Engineer: The target is the phage tail tube protein GTA-gp10 from Alphaproteobacteria: MSAQPTHPVAQAARGEAVLHIDGRPLILCLTMGALARLETAFGVDSLPALEARLRNLSSRDVLVVISALLHGTALSPADLASCRIHPDEAIAAITKAFDGAGV

The starting design is a 92-residue minibinder: SVEREVRRLFRRLARALERRESPEVLRREKRKLKDYLRENGYPVDEDFLEDVDDPEEVKEEKESFDRMSKLQRRGKGSRLARIFAENAGRIA

Predicted structure:
């Protein structure tokens, strides 16, 4: 029996990042599933191919990345398009989630 | 190594599915693998393994682990972060 649940906001050491979407603090994390979702969404099957794809980003691509990284909450890119998201916060949170996977 | 133990736990789950072990045994093997991954620096979704019902699906999850293990061993997460940050500024 687990003595305590994992606290999502406090799990920065596990590569989690906070992004506010419509004022709600949601969690981004590059989980095994998130990497698979990114590869599927961008039609790539290798890290070099994903890197190449990220060098040619559109506004819609950023929403796809957020959608793939969302942890514990499911929002499609279409759902995100109608949400209030601060661009600089989104970029920082995505960057942090990717960087945390290096551990 | 962590990777060797993870692969062993995947094989245990696949064998339990092949043998049609009870739902209780399957839940235990899934929890064991999920907990081990989390404890050893491999983040997984909350529903990880919940929809895994046959050995081929276990193979798919093991392949996903292999990709993530490669990413972590080579520091590629930091590289992805840098590439994203450099290119996202043109959009904002």
């Amino acid at each position: 029996m687990s003595a305590q649940p994992t606290h999502p906001v406090a799990q920065a050491a596990r590569g989690e990042a906070v992004l506010h979407i419509d004022g709600r603090p949601l969690i981004l994390c590059l989980t095994m599933g998130a990497l698979a979702r990114l590869e599927t969404a961008f039609g790539v099957d290798s890290l070099p191919a994903l890197e190449a794809r990220l060098r040619n980003l559109s506004s819609r691509d950023v929403l796809v990345v957020i959608s793939a990284l969302l942890h514990g909450t499911a929002l499609s890119p279409a759902d995100l398009a109608s949400c209030r998201i601060h661009p600089d916060e989104a970029i920082a949170a995505i960057t942090k989630a990717f960087d945390g996977a290096g551990v | 190594s962590v990777e060797r133990e993870v692969r062993r736990l995947f094989r245990r789950l696949a064998r339990a599915l092949e043998r049609r072990e009870s739902p209780e045994v399957l839940r235990r093997e899934k929890r064991k693998l999920k907990d081990y991954l989390r404890e050893n620096g491999y983040p997984v979704d909350e529903d990880f393994l919940e929809d895994v019902d046959d050995p081929e699906e276990v193979k798919e999850e093991k392949e996903s682990f292999d990709r993530m293990s490669k990413l972590q061993r080579r520091g590629k997460g930091s590289r992805l972060a840098r590439i994203f940050a450099e290119n996202a500024g043109r959009i904002a």

How does it sit on the target?

Analyst: All the structures and binding changes here are computed predictions, with no measurement to confirm them. The binder's helix 4 lays Leu80, Ala81 and Phe84 on a hydrophobic surface around target Phe98. On helix 3, Phe65 and Met68 meet target Met32, while Arg67 pairs with target Glu39. A binder loop brings Pro43 and Asp45 against target Thr31. This design is our first baseline.

Engineer: What does Met68 to Ile do to the binder's hold on the target?

Analyst: It is predicted to impair binding. Met68 lies along target Leu30, Thr31 and Met32, whereas isoleucine reaches only Met32. Binder Leu80 picks up target Leu54, but binder Pro43 loses its contact with target Thr31 and its backbone hydrogen bond to Met32. A shorter, branched side chain probably fills this site poorly.

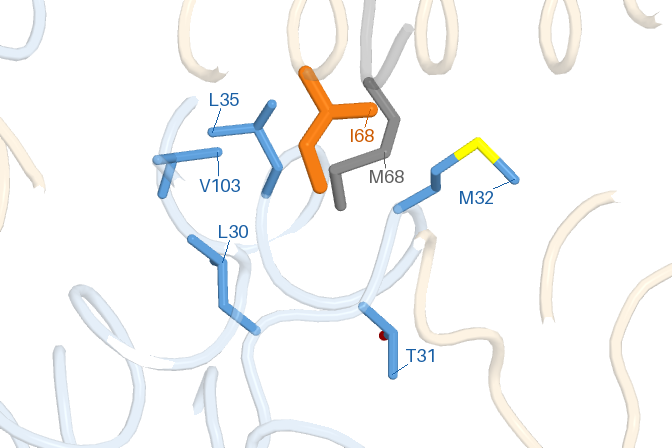
Met68 to Ile, with the old side chain gray, the new one orange and target residues, including Leu30, Thr31 and Met32, blue. Only one of the repeated predictions is pictured each time, with dashes for its possible hydrogen bonds; the text counts only contacts that most of the models share.

Engineer: Is Gln72 to Leu harmful or helpful to the complex?

Analyst: Neither; it is modelled as roughly neutral. This helix 3 position trades contact with target Val103 for Ala101 and Gly102. It stays against the end of the target chain, apparently an even exchange, and the baseline keeps glutamine.

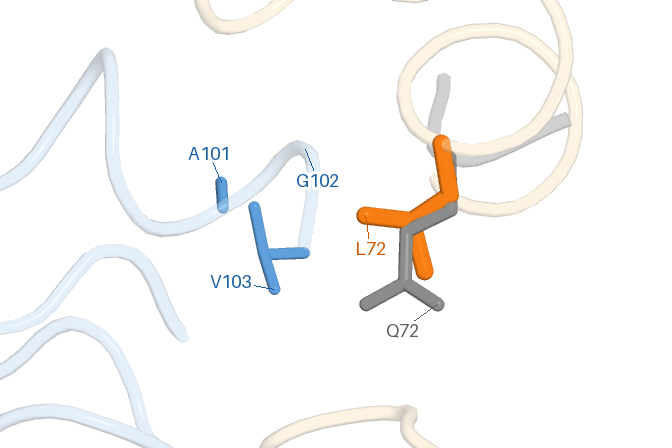
Gln72 to Leu beside target Ala101, Gly102 and Val103.

Engineer: Would Phe65 to Met hurt how the binder sticks?

Analyst: Yes, it's predicted to hurt badly. The Phe65 ring rests on target Met32, and with methionine the binder cannot be placed reliably. A flexible chain may be a poor substitute for a broad, rigid ring.

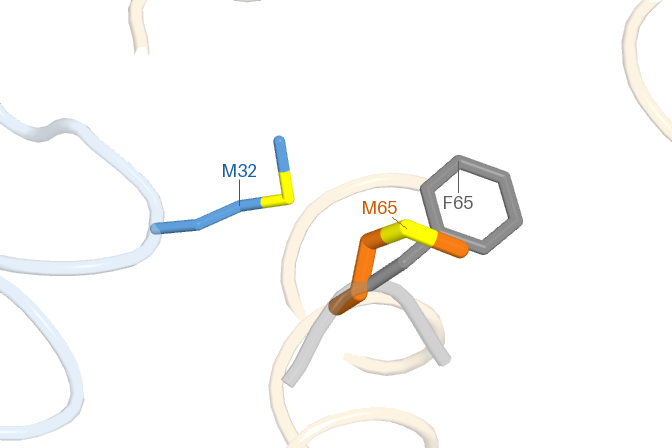
Phe65 to Met next to target Met32.

Engineer: Is binding diminished in the mutant combining Leu71 to Val, Ala81 to Leu and Phe84 to Ile?

Analyst: Yes, predicted binding is greatly diminished. In the baseline, Leu71 on helix 3 touches target Leu47, Ala81 fits against target Thr95, Phe98 and Asp99, and Phe84 sits among target Leu57, Ile91, Ile94 and Phe98. Shrinking two side chains while enlarging another may spoil the fit, but there is no dependable structure, and no single replacement can be blamed.

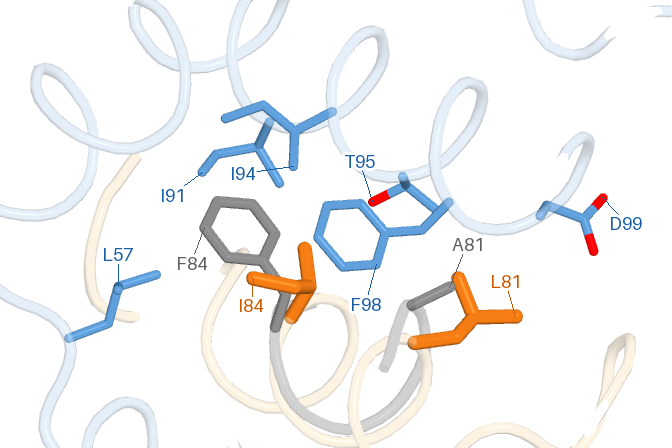
Phe84 to Ile and Ala81 to Leu, with target Leu57, Ile91, Thr95 and Phe98.

Engineer: Does Phe65 to Trp represent an improvement?

Analyst: No; computed binding is about the same, so phenylalanine stays. Tryptophan covers target Met32 as phenylalanine does. Set beside the methionine mutant, this suggests that an aromatic face matters here and extra size adds little.

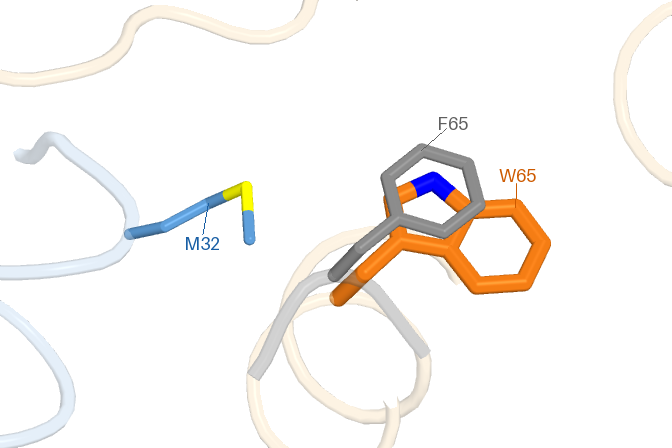
Phe65 to Trp next to target Met32.

Engineer: Explain what Phe84 to Glu does to binding.

Analyst: It severely impairs predicted binding, leaving no trustworthy bound arrangement. Phe84 occupies the hydrophobic patch between target Leu57 and Phe98. Glutamate there would give up the ring's packing and bury a charge, both probably costly.

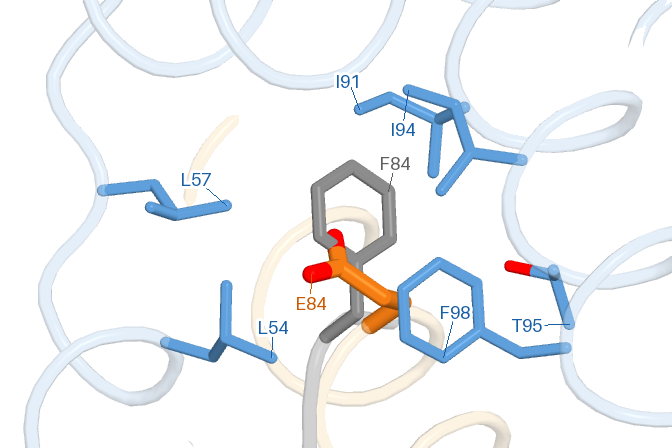
Phe84 to Glu among target Leu57, Ile91, Ile94 and Phe98.

Engineer: Does Arg67 to Tyr help or harm the complex?

Analyst: It is expected to harm it. Tyrosine lies against target Leu35, Glu39 and Ser46, but the salt bridge to Glu39 is gone. The added packing seems not to repay the lost charge pair.

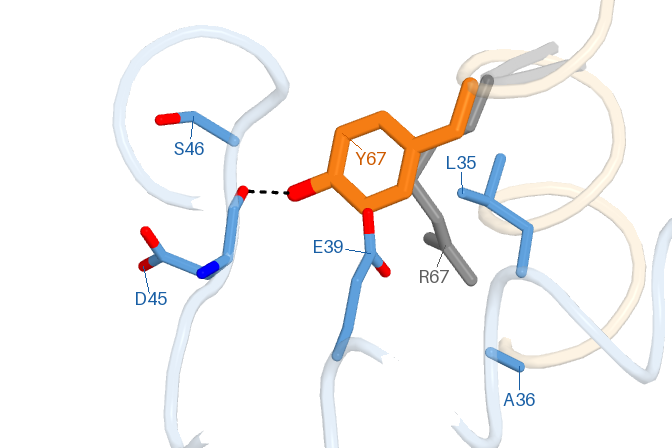
Arg67 to Tyr near target Leu35, Glu39 and Ser46.

Engineer: Would Asp45 to Gln weaken the binder's grip?

Analyst: Yes, that is the prediction. Binder Asp45 hydrogen bonds to target Thr31 and forms a salt bridge with target Arg37. Glutamine instead touches target His71 and bonds to the backbone of target Leu70. Elsewhere, binder Leu37 gains target Met32 and binder Asn87 loses target Leu54. The short, charged side chain likely anchors the loop better.

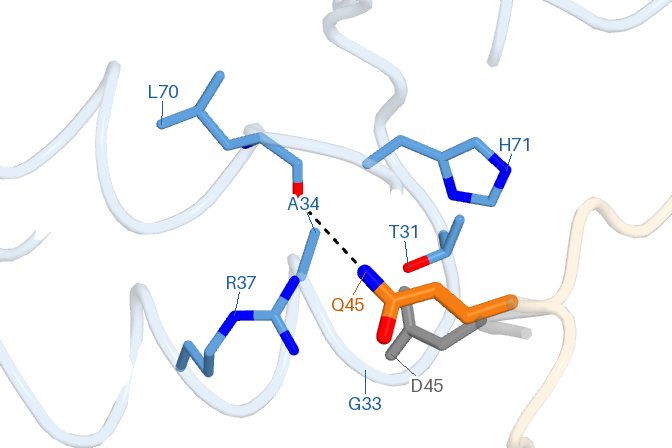
Asp45 to Gln with target Thr31, Arg37, Leu70 and His71.

Engineer: Is binding reduced with Asp35 to Ser, Leu71 to Tyr and Arg73 to Lys together?

Analyst: No; it is predicted to be enhanced, and this mutant becomes the baseline. Where Leu71 touches only target Leu47, tyrosine also reaches target Leu35, Leu50 and Val103, and hydrogen bonds to Glu39 and the Leu47 backbone. Position 35 on helix 2 and position 73 on helix 3 make no lasting target contact before or after, and packing elsewhere shows both gains and losses. Tyrosine is the visible change, but this mutant alone cannot assign it the credit.

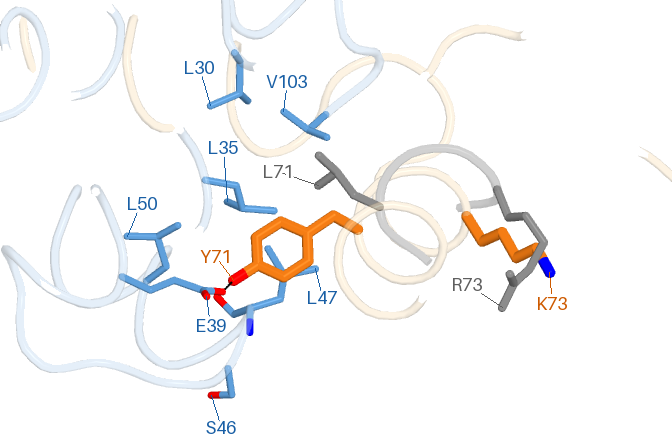
Leu71 to Tyr and Arg73 to Lys, with target Leu35, Glu39, Leu47 and Leu50.

Engineer: Is Arg67 to His an improvement on that?

Analyst: No, a predicted regression. Histidine touches target Leu35 and Glu39, with a hydrogen bond to Glu39 replacing the salt bridge. Histidine is mostly uncharged, so this agrees with the tyrosine result at 67: the position appears to need positive charge.

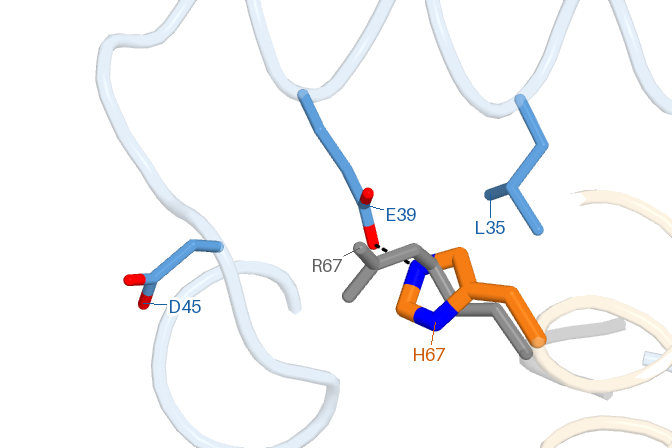
Arg67 to His near target Leu35 and Glu39.

Engineer: What does Met68 to Tyr do to binding?

Analyst: It enhances modelled binding and is carried forward. In the baseline it replaces, Met68 touches target Met32 and Leu35. Tyrosine keeps both, adds target Leu30 and Thr31, and hydrogen bonds to the Leu30 backbone. A ring with a polar tip seems to suit this mix of greasy side chains and available backbone, even though binder Tyr71 and Ala81 lose their links to target Val103.

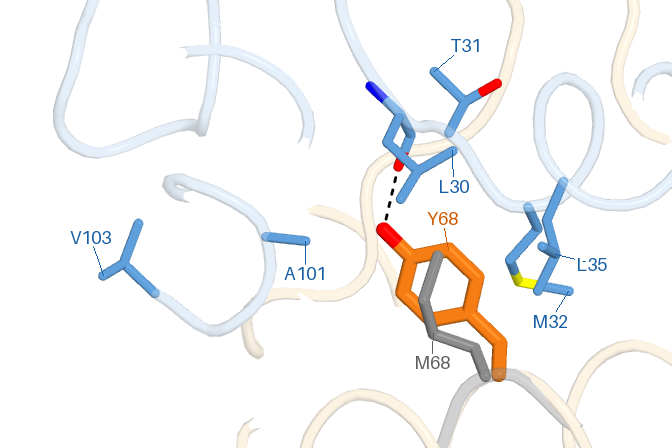
Met68 to Tyr beside target Leu30, Thr31, Met32 and Leu35.

Engineer: Is Tyr71 to Leu harmful or helpful at this point?

Analyst: Neither; the prediction is about level, and the baseline keeps tyrosine. With Tyr68 present, binder Tyr71 touches only target Leu30 and Leu47. Leucine retains Leu47, and binder Asn87 gains target Leu54. Whatever tyrosine contributes in the earlier triple mutant, it looks dispensable in this setting.

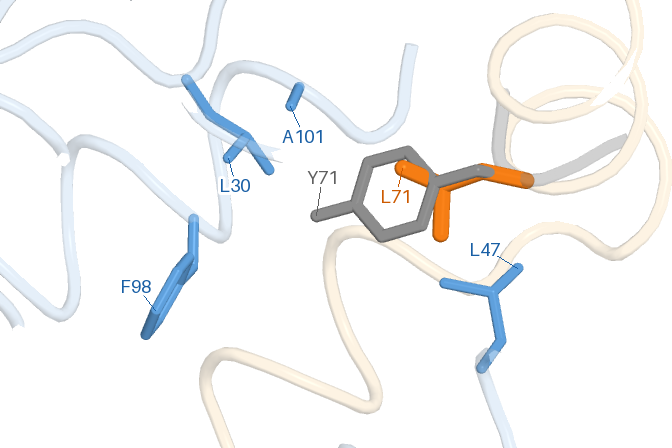
Tyr71 to Leu with target Leu30, Leu47 and Phe98.

Engineer: Would Asp45 to Phe, Leu80 to Ile and Phe84 to Ile together hurt how it sticks?

Analyst: Yes, they're predicted to hurt greatly, and no credible complex emerges. The mutant removes the loop's charge pair with target Arg37, reshapes the side chain lying on target Leu47, Leu50, Glu51 and Phe98, and takes the ring out of position 84. Any of these could matter. Both mutants containing Phe84 to Ile fare very poorly, though neither isolates it.

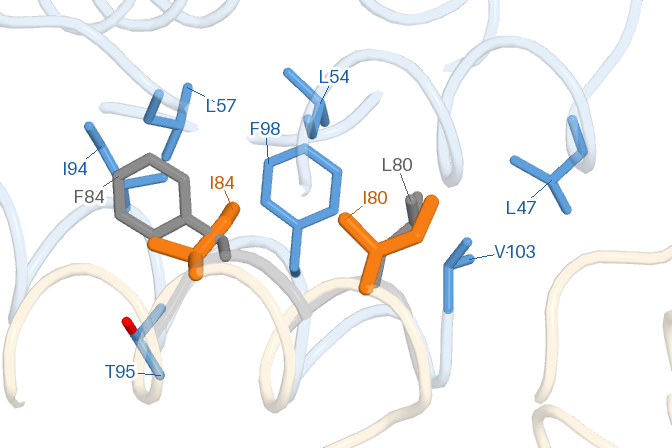
Leu80 to Ile and Phe84 to Ile, with target Leu47, Leu57, Ile94 and Phe98.

Engineer: Is binding diminished in the Tyr68 to Gly mutant?

Analyst: Yes, sharply, by prediction, and the binder's placement becomes uncertain. Glycine has no side chain to bond to target Leu30 or cover Thr31, Met32 and Leu35. Its flexibility may also loosen helix 3.

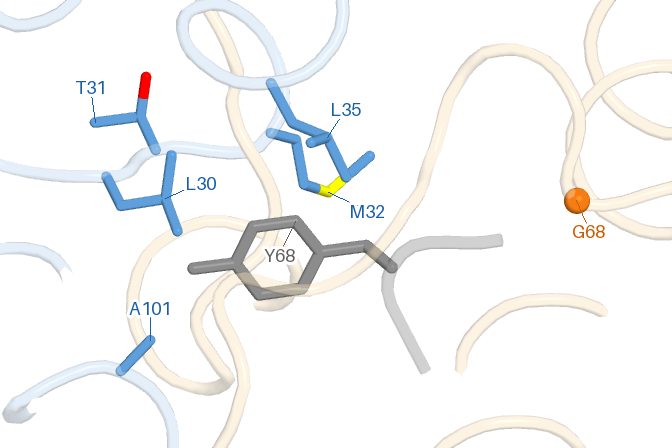
Tyr68 to Gly, laid onto the earlier design's pose, with target Leu30, Thr31, Met32 and Leu35.

Engineer: Does Pro43 to Gln improve binding?

Analyst: No, it is computed to be a step back. Glutamine keeps proline's contacts with target Cys29, Thr31 and Met32, and adds packing and a hydrogen bond to the backbone of target Arg14. Binder Tyr68 loses its packing against target Leu30. These contacts don't clearly explain the decline; perhaps proline's rigidity holds the loop in shape.

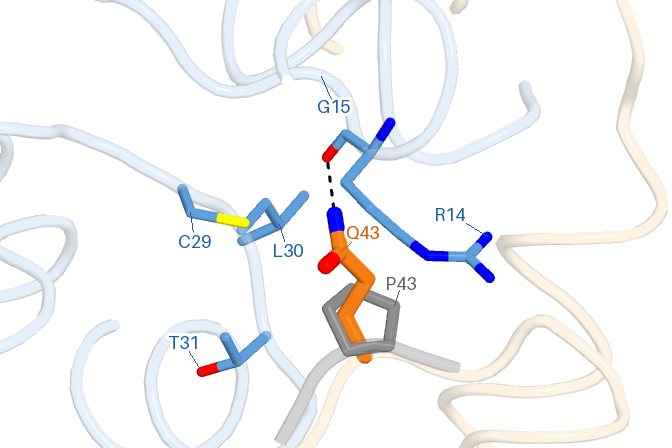
Pro43 to Gln near target Arg14, Cys29 and Thr31.

Engineer: Explain what Ser64 to Asn does.

Analyst: It enhances predicted binding and joins the baseline. Serine on helix 3 only grazes target Met32, and asparagine brushes both Met32 and Ala36. Meanwhile binder Arg38 comes near the like-charged target Arg14, and binder Ile83 loses target Leu54. The contacts don't account for this gain.

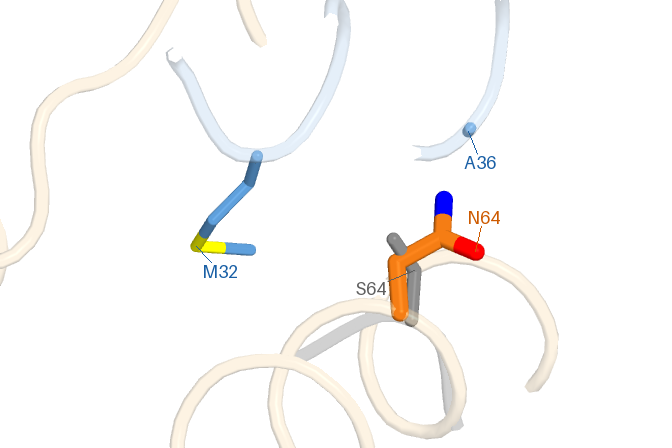
Ser64 to Asn beside target Met32 and Ala36.

Engineer: Are Leu80 to Trp, Ala81 to Leu and Ile83 to Tyr harmful or helpful as a set?

Analyst: Harmful, according to the prediction, so the baseline stands. Trp80 exchanges target Leu50 for Glu51, and Leu81 leaves target Phe98 and Asp99 for Thr95. Ile83 leans on target Glu51 and Arg55, whereas tyrosine bonds to their backbones and lies against Leu54 and Arg55. Binder Tyr71 gains hydrogen bonds, but binder Ser78 loses its bond to target Phe98. Three larger side chains may keep helix 4 from seating closely, though their effects cannot be separated.

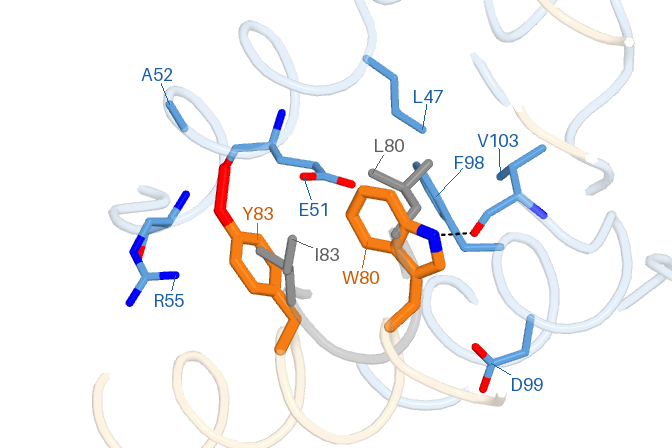
Leu80 to Trp and Ile83 to Tyr, with the old binder laid onto the new pose, near target Leu47, Glu51, Arg55 and Phe98.

Engineer: Which design comes out best overall?

Analyst: The one carrying Asp35 to Ser, Ser64 to Asn, Met68 to Tyr, Leu71 to Tyr and Arg73 to Lys. It is predicted to bind far better than the start, with a confidently modelled interface. Its sequence is: SVEREVRRLFRRLARALERRESPEVLRREKRKLKSYLRENGYPVDEDFLEDVDDPEEVKEEKENFDRYSKYQKRGKGSRLARIFAENAGRIA

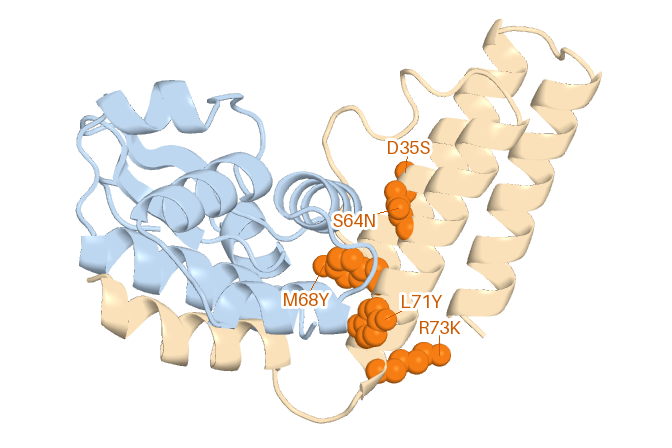
The whole final complex, with the target pale blue, the binder pale orange and side chains that differ from the start as orange spheres.

Engineer: So what does this target want from a binder?

Analyst: The predictions favor aromatic side chains on two hydrophobic patches. Around target Met32, that means phenylalanine or tryptophan at binder position 65 and tyrosine at 68, which also bonds to the target backbone. Around target Phe98, it means binder Phe84, supported by Leu80 and a small Ala81, although those two change only in combinations. Beside these patches, the predictions favor two salt bridges, binder Asp45 to target Arg37 and binder Arg67 to target Glu39. They also prefer proline at binder position 43 and, for unclear reasons, asparagine at 64. Position 72 accepts glutamine or leucine, and with Tyr68 present, 71 accepts tyrosine or leucine.

They argue against glutamate at 84, methionine at 65, isoleucine or glycine at 68, and enlarging 80, 81 and 83 together. They also discourage giving up a salt bridge or the loop proline for other contacts, since a side chain that touches more of the target can still lower predicted binding.